# A nanobody against a polyketide cyclase

The starting design is a 113-residue nanobody (VHH) that rests all three CDR loops, and some framework, against a polyketide cyclase from unclassified Bacillota. Every structure and every effect on binding described here is a computed prediction, with no measurement behind it.

The target, possibly one domain of the full protein: MKYICESWIDCDRDTVIKLYTDFSLYSRWQPNFASVERFAGEDFQPGFHGVLNFHGDNKVRMEMFVEENHLPDHISCVYQVADVWNRCIDNFEEVDGRTHWLMDVEFRFKEDMTVHGELFQQATQKGMDMFRDFVMESLESPR

The starting nanobody: DVQLVESGGGLVQPGGSLRLSCAASESISSFYIMAWYRQGPGEQRELVAVIFLVGNTFYADSVKGRFTISRDNAKNMVYLLMSNLRPEDTAVYYCNRNPNGPWGQGTQVTVSS

Predicted complex (target, then binder):
């Protein structure tokens, strides 16, 4: 299952990337984000291996790996939970002081999930919209 | 295989509320999605609500603003809170992580004056 999602953020690319690549900020825009456990590598650098914990009391554990980092142009990350493999390639372009964010998404499932393909794309877009809204709030609020 | 058992259905008047439950035989904390489906008389099974692993939710347009899906991974439970029920909500309701089955027995919801 593959698709592309896009977002425009009324913020310079360097600020967007700084906010996007900071795990300490994840609880402010990722619903139900609880913590990150670090096993190898540096945050958002090739060779990183960690676990993102969601639903603190529900104990959801998602493995995260960084494949490549060519920021500010793009970064490639892989996420795994159970039999689900997900790669997201985030592409960033600055146009007239705004950021164009394009995400190339691939999912690999054990089950055939193609009937839900549009839902997965909508879920990705909603996540991008929440990050955009967080960026805009951060620019307007000192804290 | 994971066993999923639906409950909480019943007969309710229009405008009423019900809470459906889905009990799993094993941990749901690794299920990327959990969903509620329904099948009305002579109809195909349709998606009603979805909850993703990280908690984001989606609803069919026909139930948006009236139904709420939630999950409790610690109890291995998924819920569907149904409010302001209408006659067209009459169906057998099923929970599943796999859109292709297998399907449980479901739980009957009947909305009738």
């Amino acid at each position: 299952m593959k698709y592309i999602c896009e977002s425009w953020i009324d913020c310079d690319r360097d600020t967007v990337i700084k906010l996007y690549t900071d795990f300490s900020l994840y609880s402010r825009w990722q619903p139900n984000f609880a913590s990150v456990e670090r096993f190898a590598g540096e945050d958002f650098q090739p060779g990183f291996h960690g676990v993102l914990n969601f639903h603190g009391d529900n104990k959801v554990r998602m493995e995260m790996f960084v494949e490549e980092n060519h920021l500010p142009d793009h970064i490639s990350c892989v996420y795994q939970v159970a039999d689900v493999w997900n790669r997201c390639i985030d592409n960033f372009e600055e146009v007239d002081g705004r950021t164009h964010w394009l995400m190339d998404v691939e999912f690999r499932f054990k089950e055939d999930m193609t009937v839900h393909g549009e839902l997965f794309q909508q879920a990705t877009q909603k996540g991008m919209d929440m990050f955009r809204d967080f960026v805009m709030e951060s620019l307007e609020s000192p804290r | 295989d994971v066993q999923l058992v639906e409950s909480g259905g019943g007969l309710v008047q229009p405008g009423g509320s019900l809470r459906l439950s889905c009990a799993a035989s094993e941990s749901i904390s690794s299920f990327y999605i959990m969903a509620w489906y329904r099948q009305g008389p002579g109809e195909q099974r349709e998606l009603v609500a979805v909850i993703f692993l990280v908690g984001n939710t989606f609803y069919a347009d026909s139930v948006k603003g009236r139904f709420t899906i939630s999950r409790d991974n610690a109890k291995n439970m998924v819920y569907l809170l149904m409010s302001n029920l209408r006659p067209e909500d009459t169906a057998v309701y099923y929970c599943n992580r796999n859109p292709n089955g297998p399907w449980g027995q479901g739980t009957q919801v009947t909305v009738s004056s």

Residues are numbered sequentially along each chain, without an antibody scheme. From CDR1, Y32 lies against the target's V81, V84, F107 and F120, while I33 meets its M113, H116 and F120. In CDR2, V50, F52 and F58 line the target helix carrying L119 to A123, and L53 and V54 reach the target's strand residues F54, V60 and V81. CDR3 follows the target loop from E111 to H116, with R97 forming a salt bridge to E111. The framework's Y37 and L47 also touch target H116. This design is the current lead until another outranks it.

Design 1. Swapping I33N in CDR1 and L53I in CDR2 is predicted to impair binding severely. The nanobody cannot be placed reliably, so there are no new contacts to read. I33 had rested on target M113, H116 and F120, a largely nonpolar surface that probably suits an amide poorly. Isoleucine at 53 stays hydrophobic but branches closer to the backbone, which could alter the fit against target V60 and V81. Either swap may be responsible.

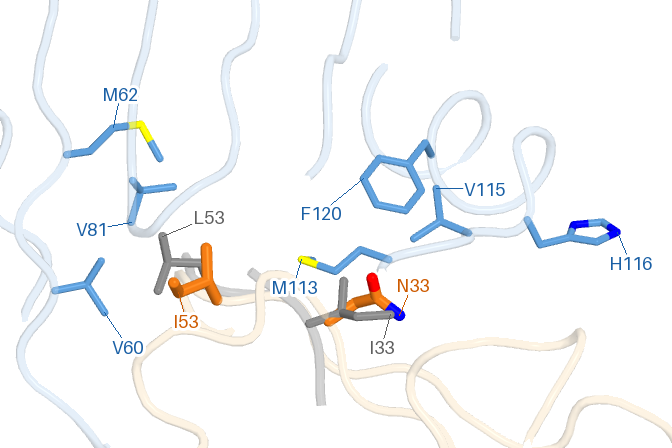
L53I and I33N near target V60, V81, M113, H116 and F120, with old side chains gray, new ones orange and target residues blue. Here and below, any dashes link polar atoms that lie close in one sampled model; the text goes by what most predictions agree on, which may be fewer bonds.

Design 2. With S29Y in CDR1 and L53Y in CDR2, the design ranks far worse. Position 29, previously without a steady partner, now touches target V60 and V81 and hydrogen-bonds to the R61 backbone. Y53 keeps leucine's partners and adds target M62, but binder V54 loses its backbone hydrogen bond to target N32. Two large rings may crowd one patch, so added contacts need not mean a better fit.

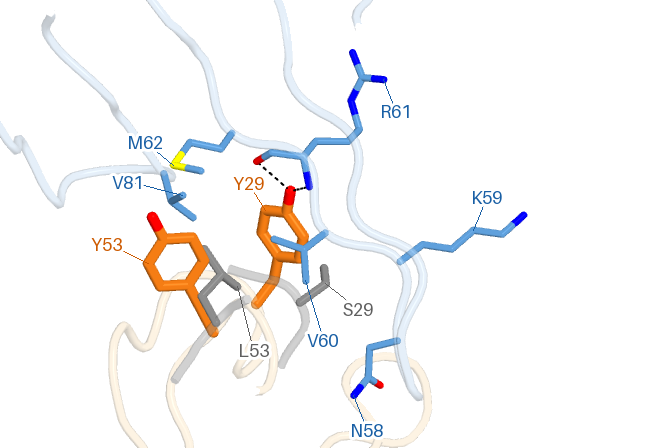
L53Y and S29Y beside target V60, R61, M62 and V81.

Design 3. S30T in CDR1 and P99R in CDR3 leave the ranking about the same, and neither is kept. Position 30 only grazes the target either way. Arginine at 99 retains target V115 but gives up proline's contacts with M113 and H116. Elsewhere, binder N98 gains a hydrogen bond to target E111, while binder V54 loses its hold on target N32 and F54. The gains and losses may offset each other.

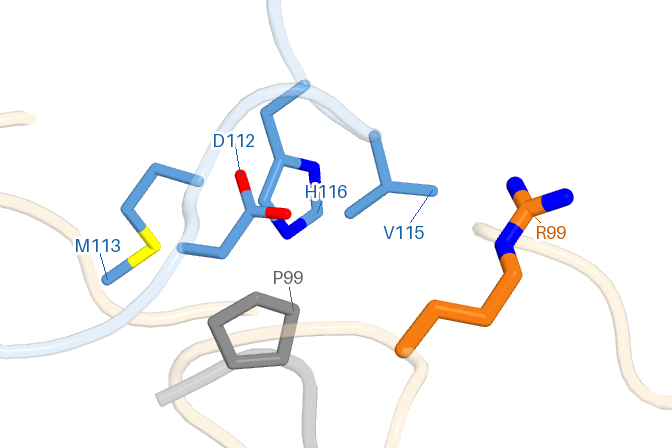
P99R alongside target D112, M113, V115 and H116.

Design 4. Two CDR2 swaps, L53S and F58M, are predicted to impair binding greatly. The nanobody adopts a different pose. S53 hydrogen-bonds to target Q80 and D83 where leucine had covered V60 and V81, and M58 lies on target F65 and E67, away from the helix. Removing a leucine and an aromatic ring together plausibly leaves too little to hold the original arrangement.

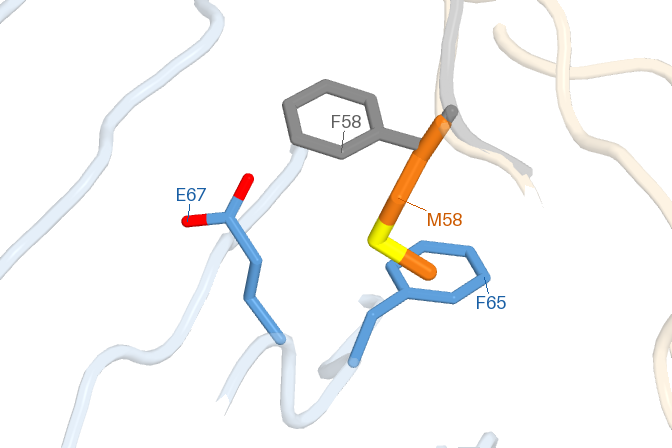
F58M with target F65 and E67, the old binder laid onto the new pose.

Design 5. Predicted binding is little changed by F52A in CDR2 with N100Y in CDR3, so the starting design stays the current lead. Alanine loses the ring's contacts with target F120 and A123. Y100 preserves the hydrogen bond to the target's D112 backbone and also leans on that residue. The pose shifts, giving binder Y32 a backbone hydrogen bond to target D83. Such gains may mask a cost of F52A.

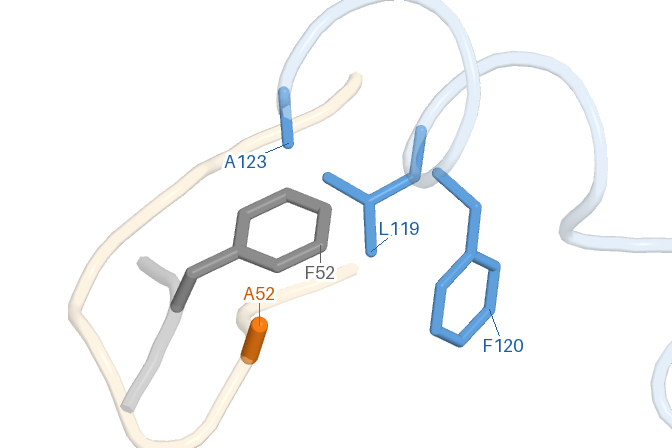
F52A opposite target L119, F120 and A123.

Design 6. Y32F in CDR1 paired with F52R in CDR2 ranks far worse, and no trustworthy pose emerges. Y32F removes only a hydroxyl, whereas F52R puts a charge where a ring had met target F120 and A123. Burying that charge is the likelier problem on chemical grounds, though the pair does not separate the two effects.

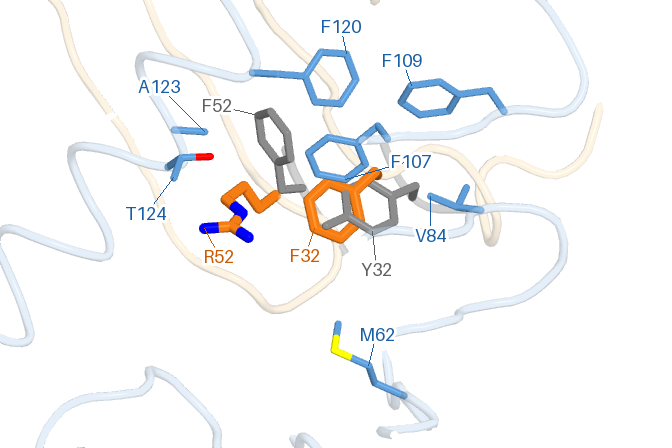
Y32F and F52R with target V84, F107, F120 and A123.

Design 7. L53H and N56I, both in CDR2, are predicted to improve binding greatly, and this becomes the current lead. N56 had only brushed target A123, but isoleucine settles against target P31 and K126, whose ring and long carbon stem offer nonpolar surface. H53 keeps target V60, lets go of V81 and makes a backbone hydrogen bond to target H55. Binder S29 gains a bond to the target's N58 backbone, although R97 loses its salt bridge. The new packing at 56 is a plausible source of the gain, but neither swap is tested alone.

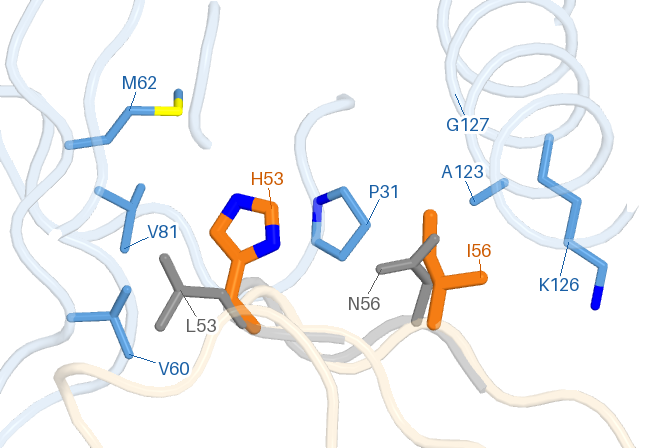
L53H and N56I among target P31, V60, V81, A123 and K126.

Design 8. The CDR2 swaps H53L and V54L rank better, giving a new current lead that carries L53, L54 and I56. The restored L53 trades the bond to target H55 for renewed contact with V81. L54 keeps valine's backbone hydrogen bond to target N32 and its contact with target F54, and also reaches V60 and M62. One extra carbon seems to fill this hydrophobic patch more fully. Binder Y32 and I33 gain packing too, while Y37 parts from target H116.

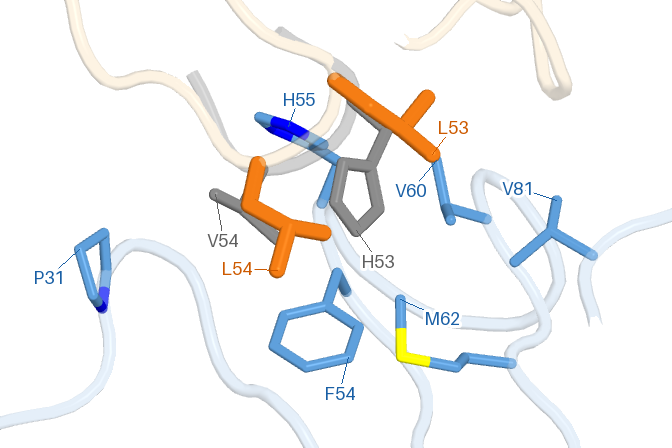
V54L and H53L against target F54, H55, V60, M62 and V81.

Design 9. Introducing L54Y and G55L into CDR2 is predicted to impair binding sharply. Y54 merely skims target P31, N32 and A123, losing leucine's strand contacts and backbone hydrogen bond. L55, like the glycine, scarcely reaches the target. Tyrosine may fit the patch poorly, or the loop may need glycine's backbone freedom to present position 54.

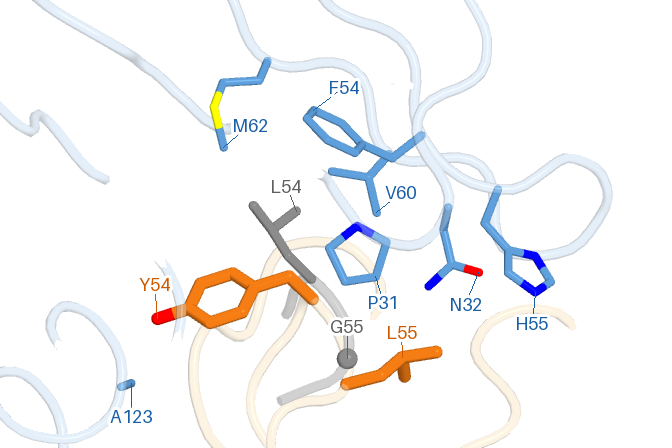
L54Y and G55L near target P31, N32, F54, H55 and A123.

Design 10. The design with Y32F in CDR1 and N98L in CDR3 ranks worse. F32 holds target V84, F107 and F120 but loses V81 and F109. In the current lead, N98 hydrogen-bonds to target E111 and the D112 backbone and touches M113. Leucine, with no polar side-chain group, simply rests on target H116. The lost bonds suggest that this acidic stretch prefers a polar partner, although Y32F may share the cost.

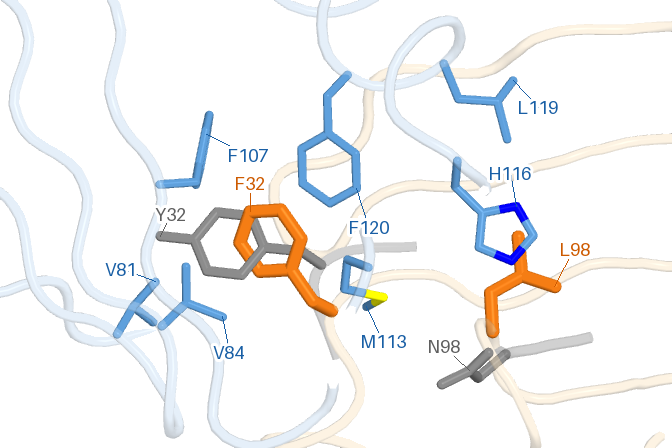
Y32F and N98L with target V81, V84, F107, M113, H116 and F120.

Design 11. F52I in CDR2 and P99A in CDR3 together rank far worse. F52 had spanned target L119, F120 and A123, whereas isoleucine hardly reaches A123. A99 keeps target V115 but drops H116. Binder L54 also loses its bond to target N32, and I56 its contact with target K126. Smaller side chains at two places appear to loosen the neighboring interface as well.

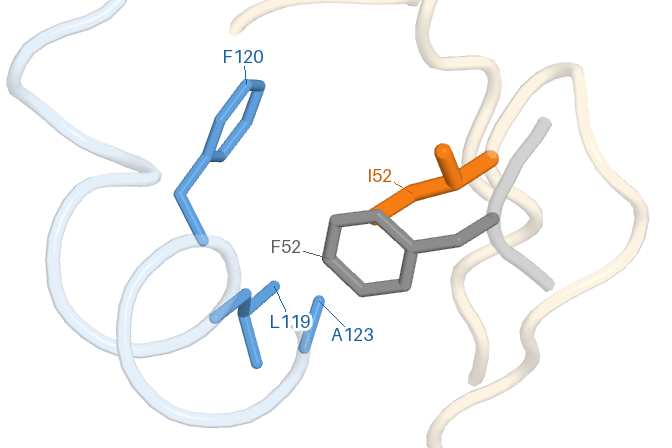
F52I facing target L119, F120 and A123.

Design 12. Combining L53F in CDR2 with R97H in CDR3 is predicted to impair binding. F53 looks well accommodated, keeping target V60 and V81 and adding M62 and a backbone hydrogen bond to H55. H97, however, loses arginine's salt bridge to target E111 and its backbone bond to H116. Histidine is shorter and mostly uncharged, so losses along this loop may outweigh the added packing.

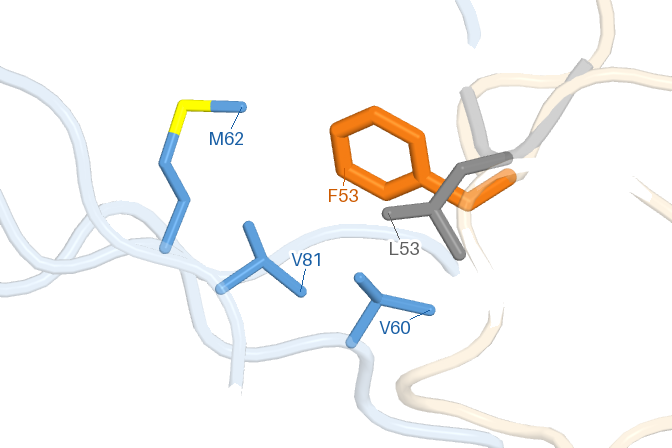
L53F over target V60, M62 and V81.

Design 13. V50I and I56V in CDR2 rank about level with the current lead and are not carried forward. The larger I50 adds target H116 to its contact with L119, while the smaller V56 keeps target A123 and releases K126. Both remain branched and hydrophobic. Each may be tolerated, or a small gain may cancel a small loss.

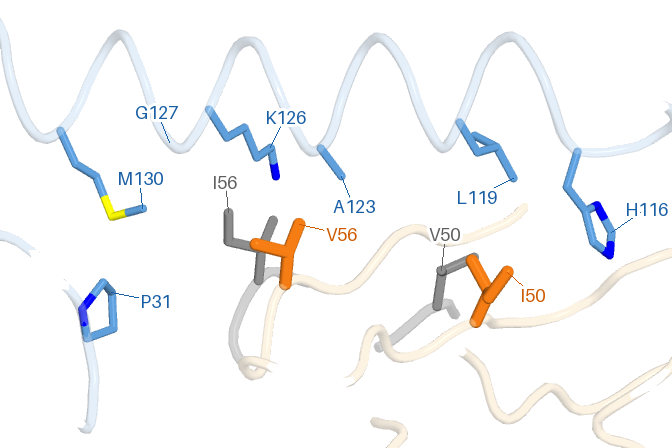
I56V and V50I beside target H116, L119, A123 and K126.

Design 14. Predicted binding is heavily impaired by L54I in CDR2 with P99Y in CDR3. I54 still touches target F54 but loses V60, M62 and the backbone bond to N32. Since isoleucine and leucine are isomers, this hints that shape matters here beyond size. Y99 retains target H116 without V115, and binder R97 loses its backbone bond to H116, so either loop could account for the drop.

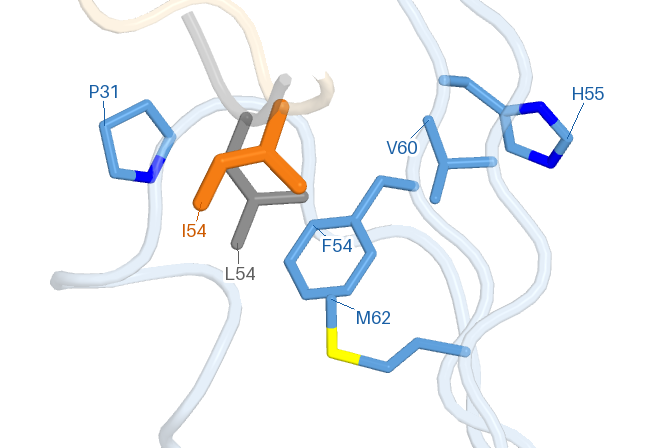
L54I next to target F54, V60 and M62.

Design 15. The neighboring CDR1 swaps Y32V and I33V rank far worse. V32 reaches target V84 and F120 but no longer V81, F107 or F109. V33 keeps target H116 and F120 and loses L119. Valine is suitably nonpolar, yet it seems too short to cover this broad surface.

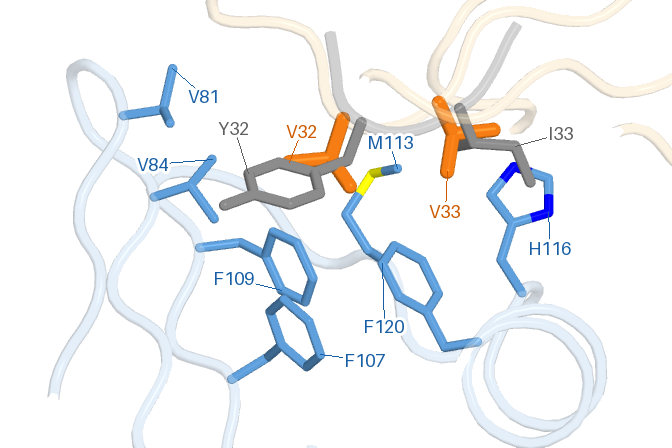
Y32V and I33V amid target V81, V84, F107, F109, H116 and F120.

Design 16. With L54W in CDR2 and R97H in CDR3, the design ranks worse. Tryptophan preserves the backbone bond to target N32 and the contacts with target F54 and M62, losing V60, so a large ring can fit here. H97 keeps the backbone bond to target H116 but replaces the E111 salt bridge with a hydrogen bond. Both designs containing R97H fall behind, which points toward arginine without isolating its effect.

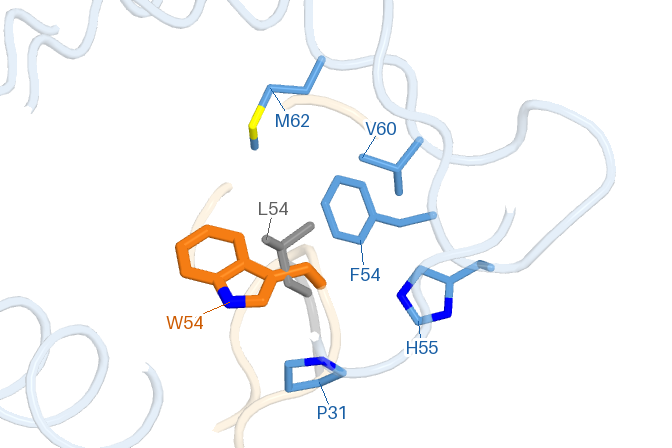
L54W with target F54, V60 and M62 around it.

Design 17. Y32K in CDR1 plus L54F in CDR2 is predicted to impair binding severely. K32 forms salt bridges with target D83 and E111 and still touches V84 and F109, but abandons V81, F107 and F120. The binder's new F54 finds no steady contact where leucine had been well seated, and N98 loses its bonds to target E111 and D112. The new charge pairs apparently cannot repay these losses.

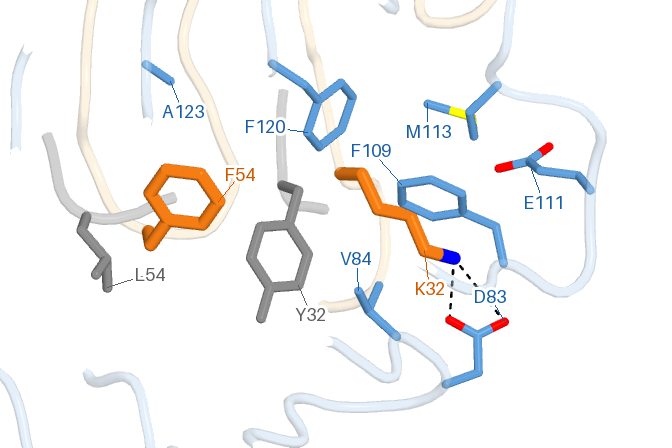
Y32K and L54F with target D83, V84, F109, E111 and F120.

Design 18. Swapping S30E in CDR1 and P99T in CDR3 makes the design rank far worse. E30 rests on target A82, which serine only grazed, while T99 barely reaches proline's partners, target V115 and H116. Binder I33 and V50 both lose target L119, and Y32 loses target F109. Proline's rigidity may help, but P99R was tolerated in design 3, so the contacts do not fully explain a drop this large.

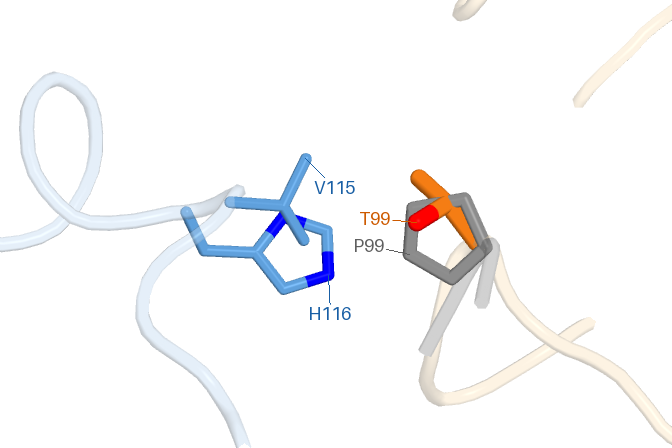
P99T beside target V115 and H116.

The best design overall is design 8, which ranks far better than the start and has a confidently predicted interface. It differs from the start only by V54L and N56I, since position 53 returns to leucine.

Its sequence: DVQLVESGGGLVQPGGSLRLSCAASESISSFYIMAWYRQGPGEQRELVAVIFLLGITFYADSVKGRFTISRDNAKNMVYLLMSNLRPEDTAVYYCNRNPNGPWGQGTQVTVSS

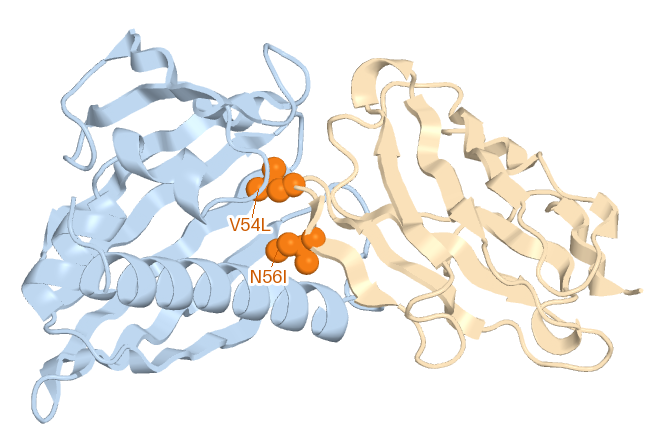
The whole final complex, with the target pale blue, the binder pale orange and side chains that differ from the start as orange spheres.

The predictions favor a binder that covers this target's strands and helix with closely fitting hydrophobic side chains. In CDR2, that means leucines at 53 and 54 against target F54, V60, M62 and V81, with the backbone of 54 bonded to target N32. Along the helix, they favor branched nonpolar residues at 50 and 56 and retain the rings of F52 and F58. In CDR1, they favor tyrosine at 32 for the cluster around target F107 and F120, with isoleucine beside it at 33. CDR3 supplies the polar complement, with R97 and N98 facing target E111 and D112, while P99 lies on V115 and H116.

Because the swaps come in pairs, each single-position preference remains an inference. Within that limit, the predictions disfavor charged or small polar residues at 32, 33, 52 and 53, shrinking 32 and 33 together, and giving up the side-chain bonds of 97 and 98. Every design with phenylalanine, tyrosine or tryptophan at 53 or 54 also ranks worse, so the modelled preference there is for leucine's shape over extra bulk.